Side-chain substitutions in a nanobody against a Rubellimicrobium thermophilum glycerol dehydrogenase-related enzyme

The starting design is a nanobody that sits on a largely helical face of this enzyme, touching it with all three CDRs and part of its framework.

Target: MEAHRSSRPASGADHQIAHLWEMDDLHHNGERVSHGACVAVGAMAALRMFDWLLARDLTALDPARRAAEAPTLAAKEAEIRARFGPGEIAERAIEETRAKHVEGAALQARLTRLRDIWPDLSARLRARLWPAERMANHLARAGAPVEAADIGVDPAYLHRTILKARFLRSRYTVLDLLDEVGLLDHAALAALPQTLQSKVGT

Starting nanobody: QVQLQESGGGLVQAGGSLRLSCAASGSTKYGVLLTWYRQAPGKQREWVATMADTGATNYASSVEGRFTLSRDNAKNTVYLQMNSLKPEDTAVYYCNLNGIIEEYWGQGTQVTVSS

Here is the predicted structure of the unmutated complex.
Amino acid sequence: MEAHRSSRPASGADHQIAHLWEMDDLHHNGERVSHGACVAVGAMAALRMFDWLLARDLTALDPARRAAEAPTLAAKEAEIRARFGPGEIAERAIEETRAKHVEGAALQARLTRLRDIWPDLSARLRARLWPAERMANHLARAGAPVEAADIGVDPAYLHRTILKARFLRSRYTVLDLLDEVGLLDHAALAALPQTLQSKVGT
Amino acid sequence: QVQLQESGGGLVQAGGSLRLSCAASGSTKYGVLLTWYRQAPGKQREWVATMADTGATNYASSVEGRFTLSRDNAKNTVYLQMNSLKPEDTAVYYCNLNGIIEEYWGQGTQVTVSS
Repeated sequence: MEAHRSSRPASGADHQIAHLWEMDDLHHNGERVSHGACVAVGAMAALRMFDWLLARDLTALDPARRAAEAPTLAAKEAEIRARFGPGEIAERAIEETRAKHVEGAALQARLTRLRDIWPDLSARLRARLWPAERMANHLARAGAPVEAADIGVDPAYLHRTILKARFLRSRYTVLDLLDEVGLLDHAALAALPQTLQSKVGT
Repeated sequence: QVQLQESGGGLVQAGGSLRLSCAASGSTKYGVLLTWYRQAPGKQREWVATMADTGATNYASSVEGRFTLSRDNAKNTVYLQMNSLKPEDTAVYYCNLNGIIEEYWGQGTQVTVSS
């Protein structure tokens, strides 16, 4: 007998992605896209990134090398200002990011722990999260949006949103894990539709 | 699964000190960040301080130098030492534990700083 599982709000990344579209005042077909529609599409993107992540072998990480290569806080602050533009939104995103940022020896320690626990953590994630295909079928049966295009978000916009989303809140999510292991760009391509992944990810 | 219990709030005069505690029951094996937030009446919840699973600490600029995180792993508890308190520190303080998919909140503890 399979126990009840929930992929929401346990992922958190879906709400971070959705929040950026809400901040952009996203409209589709002349109407503001609802919170629920943004979260549904955000959940699809997050679960596709989890599916991709779970196909990785993180026991093969090199924590010392990755920690040496990972961006400093100053580099992240510069990226935030570039992506959000100057102003209060960027400064709030910087403070939110500072809350969770680790680098150097602290990052190496986190990545060493992640490497060591990955078999157990990945099993826990598989037990707690729906595969993306299951969520897609569920949303389709409910008449909810499934794909970013269903809410007027094209692939380039979705990709930019995923990359910005990790800066928006101090909450640690799969986006932060992917960034810390150096895989966020690849995982973000996996969130795109398969046909468009071929075009965009070349 | 995990429950968080804050304690240590109360009324204090400006310039005074309080120590908040966030005690976790249950396994914190998958936790990544333990964070203190605060919310004053009529304001949005704001970040105060975070302790990573590694022991690394980060503070909001408004509290840096005045507030200090520490932990007691045997008691599964994180402490927020708040010194040089100001009336603008008056808020309900919440602790939060989050991992990649998990998020748990305490119920909050009131801190009131009188002038």

Numbering is sequential along each chain and follows no antibody scheme. All structures, and all verdicts on whether binding rises, falls or holds, come from computation, not measurement.

In CDR3, Ile100 and Ile101 rest against the target's hydrophobic patch around Phe50, while Glu102 and Glu103 pair with nearby arginines. CDR1 reaches target Arg113, Asp120 and Tyr172, and CDR2 lies along target Ala99 and Arg110. Each variant is compared with the parent sequence, meaning the best design so far. Substituted positions are always the nanobody's.

Asn58Gly, in CDR2, ranks far lower. Asn58 lies against target Ala99 and hydrogen bonds to the His101 backbone. Glycine has no side chain to do either and may also loosen the strand. The variant has no reliable docking, so it is dropped.

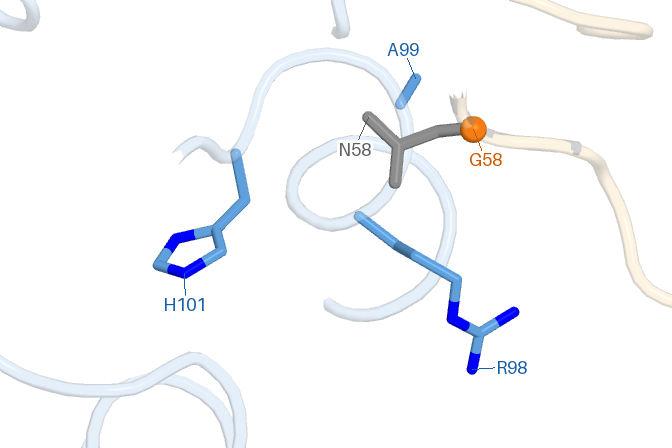
Asn58Gly overlaid on the parent's pose near target Arg98, Ala99 and His101, with the old side chain gray, the new one orange and target residues blue. Dashes in these pictures mark polar contacts in a single prediction; some don't hold up in repeat predictions, and the text doesn't count them.

Lys29Phe, Asn98Gln and Ile101Met together bring a large predicted loss. Phenylalanine cannot keep Lys29's salt bridge to target Asp120, glutamine lengthens a side chain bonded to the Tyr172 backbone, and methionine is more flexible at the hydrophobic patch. With no trustworthy pose, the blame cannot be divided.

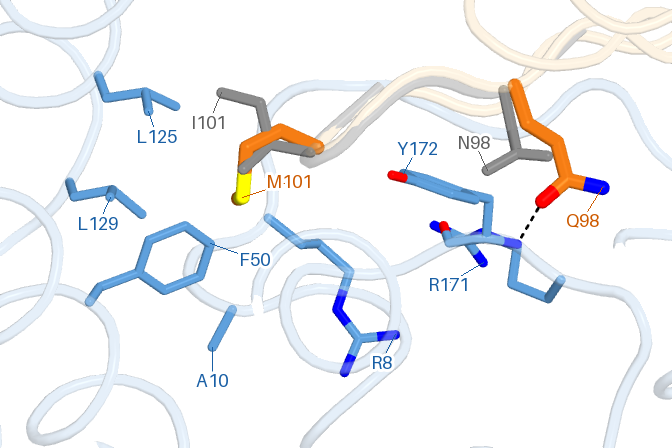
Ile101Met and Asn98Gln near target Phe50, Leu125, Arg171 and Tyr172.

With Leu33Asn, Asn98Lys and Gly99Leu, predicted affinity increases. Position 33 trades packing on target Lys100 and Tyr172 for a hydrogen bond to Arg110. Lys98 gives up the bond to Tyr172 but lies along Ser170 through Tyr172, and Leu99 makes only glancing contact. The backbones of nanobody Gly31 and Val32 also gain bonds to target Arg113 and Arg110, respectively. A better-anchored CDR1 may explain the gain, though no substitution is isolated. All three carry forward.

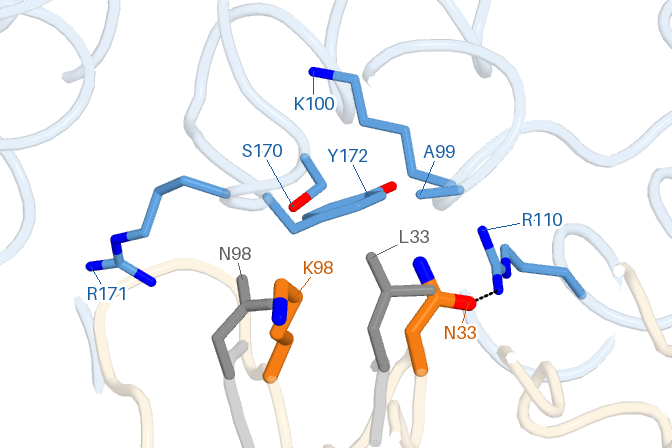
Asn98Lys and Leu33Asn near target Lys100, Arg110, Ser170 and Tyr172.

Predicted binding is much weaker with Asp53Ser. In the parent sequence, this CDR2 aspartate forms salt bridges with target Arg110 and Arg113. Serine is shorter and uncharged, and no convincing complex emerges, which suggests the charge pairing is an important anchor.

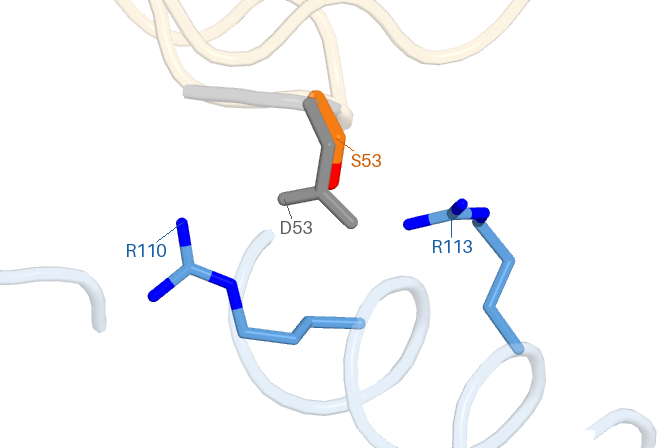
Asp53Ser overlaid on the parent's pose beside target Arg110 and Arg113.

Tyr30Phe, Leu99Lys and Glu103Ser come out far behind in the prediction. They remove the hydroxyl that bonds to target Asp120, add a positive charge near Arg171 and take an acid away from that same arginine. Any of these could hurt, and the pose is too uncertain to say which.

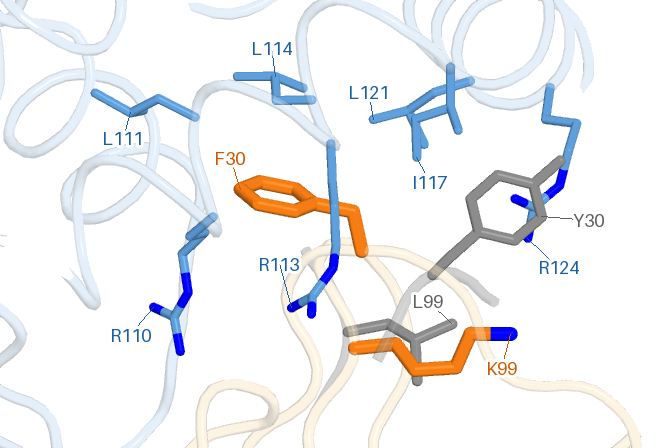
Tyr30Phe and Leu99Lys with target Arg113, Ile117, Leu121 and Arg124.

Combining Lys29Gln, Ile100Leu and Glu102Val gives a large predicted loss, with no dependable pose. The salt bridges to target Asp120 and Arg128 can no longer form, and the side chain facing Phe50, Leu121, Tyr172 and Leu177 changes shape. Their separate costs are unknown.

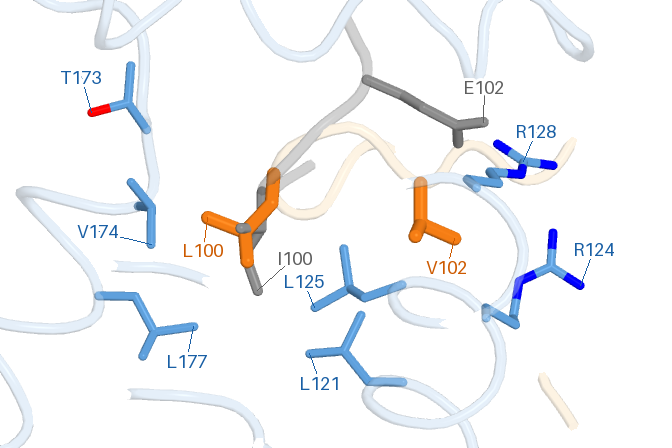
Ile100Leu and Glu102Val near target Leu121, Arg128 and Leu177.

The pair Ile101Leu and Glu102Asp ranks far higher. Leu101 packs against the same target residues as isoleucine (Phe50, Leu125, Arg128 and Leu129) and adds a backbone hydrogen bond to Arg171. Asp102 keeps the Arg128 salt bridge with a shorter side chain. The loop may seat more snugly, although some packing is lost at nanobody Trp47, Thr50 and Lys98, and the contacts only partly explain so large a gain. Both substitutions join the parent sequence.

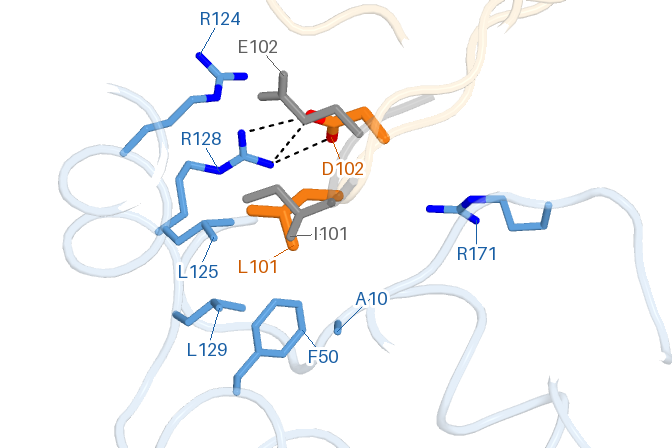
Ile101Leu and Glu102Asp among target Phe50, Leu125, Arg128, Leu129 and Arg171.

Val32Ile, Lys98Arg and Leu101Ile leave predicted affinity about level. Ile32 repeats valine's contacts, and Ile101 holds the hydrophobic patch but lacks the backbone bond to target Arg171. Arg98 bonds to the backbones of target Ser11 and Tyr172, yet brings its charge close to Arg171. Gains and losses may cancel, and the parent sequence stays.

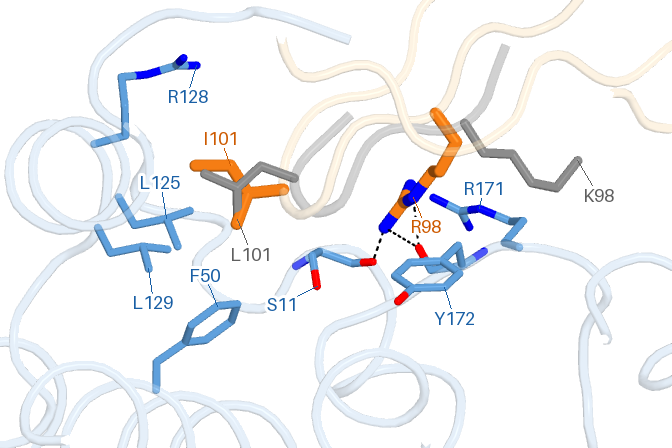
Leu101Ile and Lys98Arg near target Ser11, Phe50, Arg171 and Tyr172.

When Leu101Ile is paired with Asp102Leu, predicted affinity decreases sharply. Here Ile101 retains leucine's contacts, including the backbone bond, while Leu102 merely leans on target Arg128. The lost salt bridge is the likelier cause, since leucine offers the arginine no polar partner.

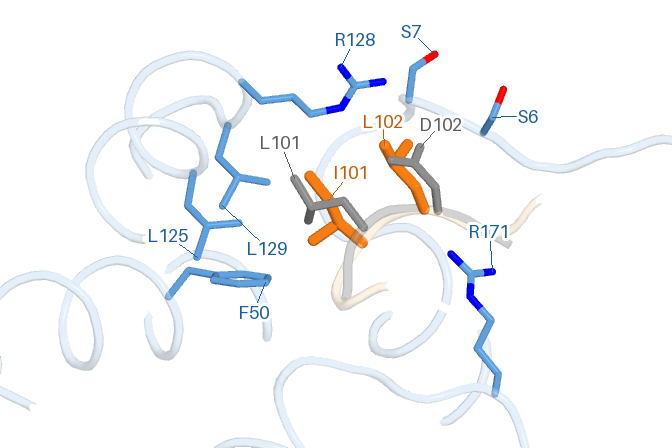
Leu101Ile and Asp102Leu near target Phe50, Leu125 and Arg128.

Thr54Val, in CDR2, comes out ahead in the prediction. Valine is nearly the same shape as threonine, with a methyl in place of the hydroxyl. It keeps the packing on target Ala109 and Arg110 and adds Ala106, so this alanine-lined spot appears to prefer a nonpolar group. Val54 is kept.

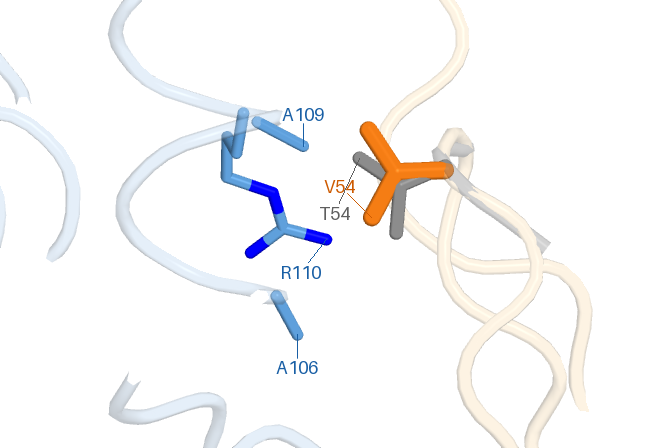
Thr54Val against target Ala106, Ala109 and Arg110.

Asn33Arg, Thr50Ser and Leu101Thr rank far lower and yield no credible complex. Arginine puts a positive charge where Asn33 bonded to target Arg110, serine trims a residue bonded to the Ala99 backbone, and threonine offers the hydrophobic patch less to grip. All are plausible contributors.

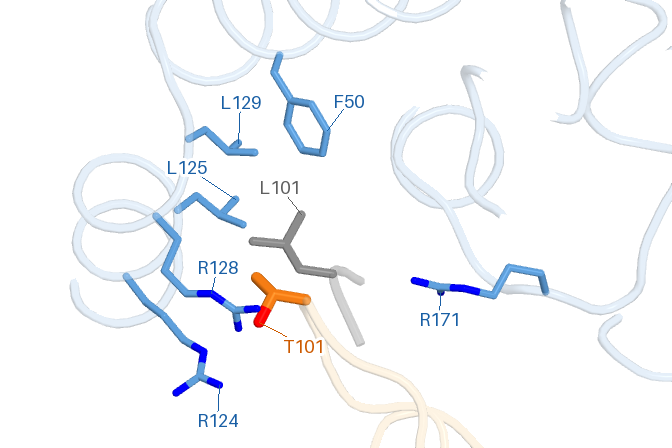
Leu101Thr overlaid on the parent's pose near target Phe50, Leu125 and Leu129.

For Asp53Glu with Val54Asp, predicted binding is weaker. Glu53 touches target Arg113 but makes neither of aspartate's salt bridges, so reach seems to matter as well as charge. Asp54 sets a carboxylate against Ala106 and Ala109 and loses contact with Arg110.

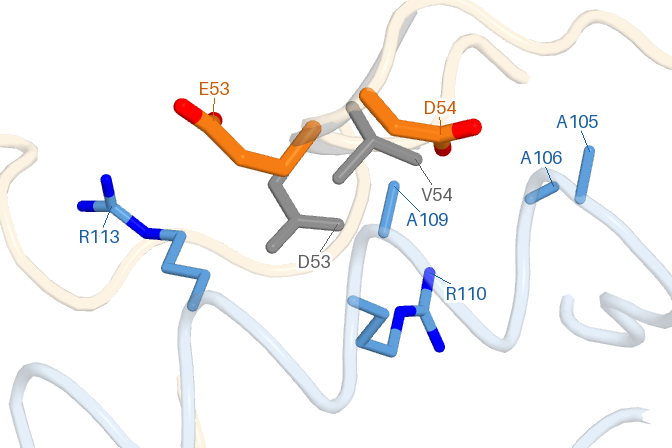
Val54Asp and Asp53Glu beside target Ala106, Ala109, Arg110 and Arg113.

Asp102Tyr makes little difference to predicted affinity. Tyrosine replaces the salt bridge to target Arg128 with a hydrogen bond and packing. A charge is apparently dispensable here if a polar interaction remains, something leucine could not supply. The parent sequence keeps Asp102.

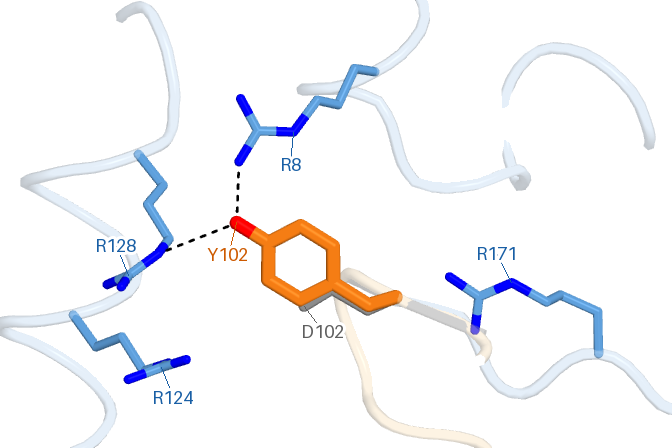
Asp102Tyr near target Arg124, Arg128 and Arg171.

Lys98Asn, a return to the starting residue, ranks about the same. Asparagine gives up target Ser170 and regains packing and a hydrogen bond at Tyr172. Lys98 stays, though the tie suggests it was not essential to the earlier gain.

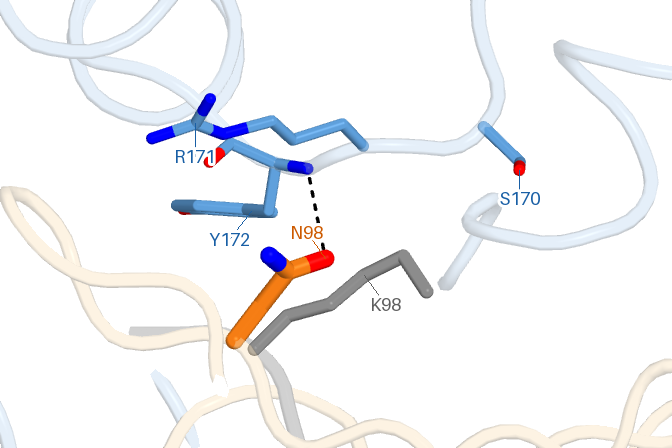
Lys98Asn beside target Ser170, Arg171 and Tyr172.

Predicted affinity falls steeply with Thr28Asp, Lys29Gly and Leu101Ser. Position 28 hardly meets the target in either form. Gly29 keeps its backbone bond to target Arg113 but loses the Asp120 salt bridge, and Ser101 no longer packs into the hydrophobic patch. The pose shifts, perhaps because both loops lose a foothold.

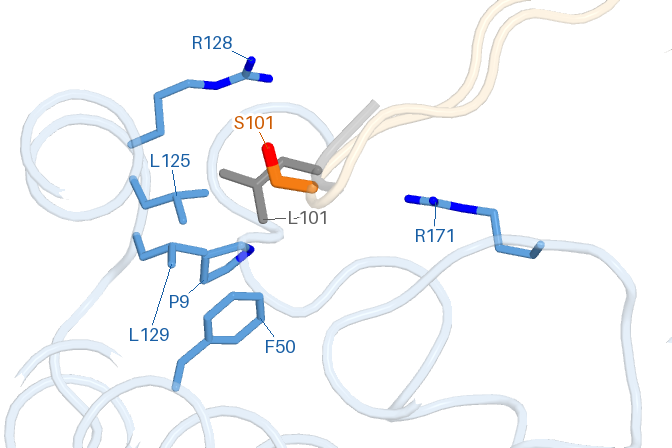
Leu101Ser near target Phe50, Leu125, Arg128 and Leu129.

Leu99Met is roughly neutral in the prediction. Leu99 bonds to target Arg171 through its backbone, whereas Met99 lacks that bond and only brushes Tyr172. Neither side chain seems to contribute much, and leucine stays.

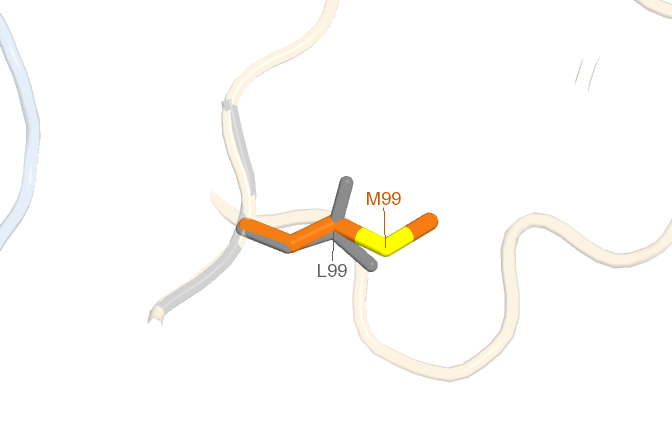
Leu99Met, with no target residue close enough to be drawn.

The best design overall carries Leu33Asn, Thr54Val, Asn98Lys, Gly99Leu, Ile101Leu and Glu102Asp. It ranks far higher than the start, with a confidently predicted interface.

Final nanobody: QVQLQESGGGLVQAGGSLRLSCAASGSTKYGVNLTWYRQAPGKQREWVATMADVGATNYASSVEGRFTLSRDNAKNTVYLQMNSLKPEDTAVYYCNLKLILDEYWGQGTQVTVSS

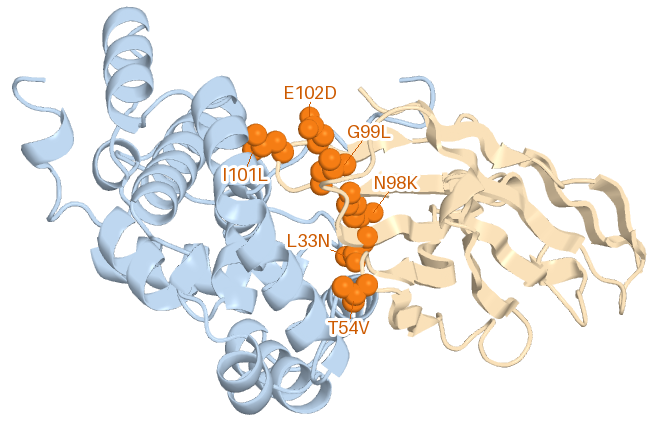
The whole final complex, with the target pale blue, the nanobody pale orange and side chains that differ from the start as orange spheres.

Against this target, the predictions favor a hydrophobic CDR3 tip surrounded by partners for arginines. Ile100 and Leu101 cover the patch formed by target Phe50, Leu125, Leu129 and Leu177. Position 102 should offer Arg128 a salt bridge or hydrogen bond, as aspartate and tyrosine do, while Glu103 pairs with Arg171. In CDR2, the preferences are aspartate at 53 for target Arg110 and Arg113, valine at 54 for Ala106 and Ala109, and a retained Asn58. In CDR1, the favored design has Lys29 paired with target Asp120, Tyr30 against Ile117 and Leu121, and Asn33 bonded to Arg110, although none was changed alone. Positions 98 and 99 tolerate some variation.

The predictions argue against serine at 53 and glycine at 58. On the weaker evidence of combined substitutions, they also discourage small polar residues at 101, aliphatic residues at 102, glutamate at 53, aspartate at 54 and removing the charge at 29.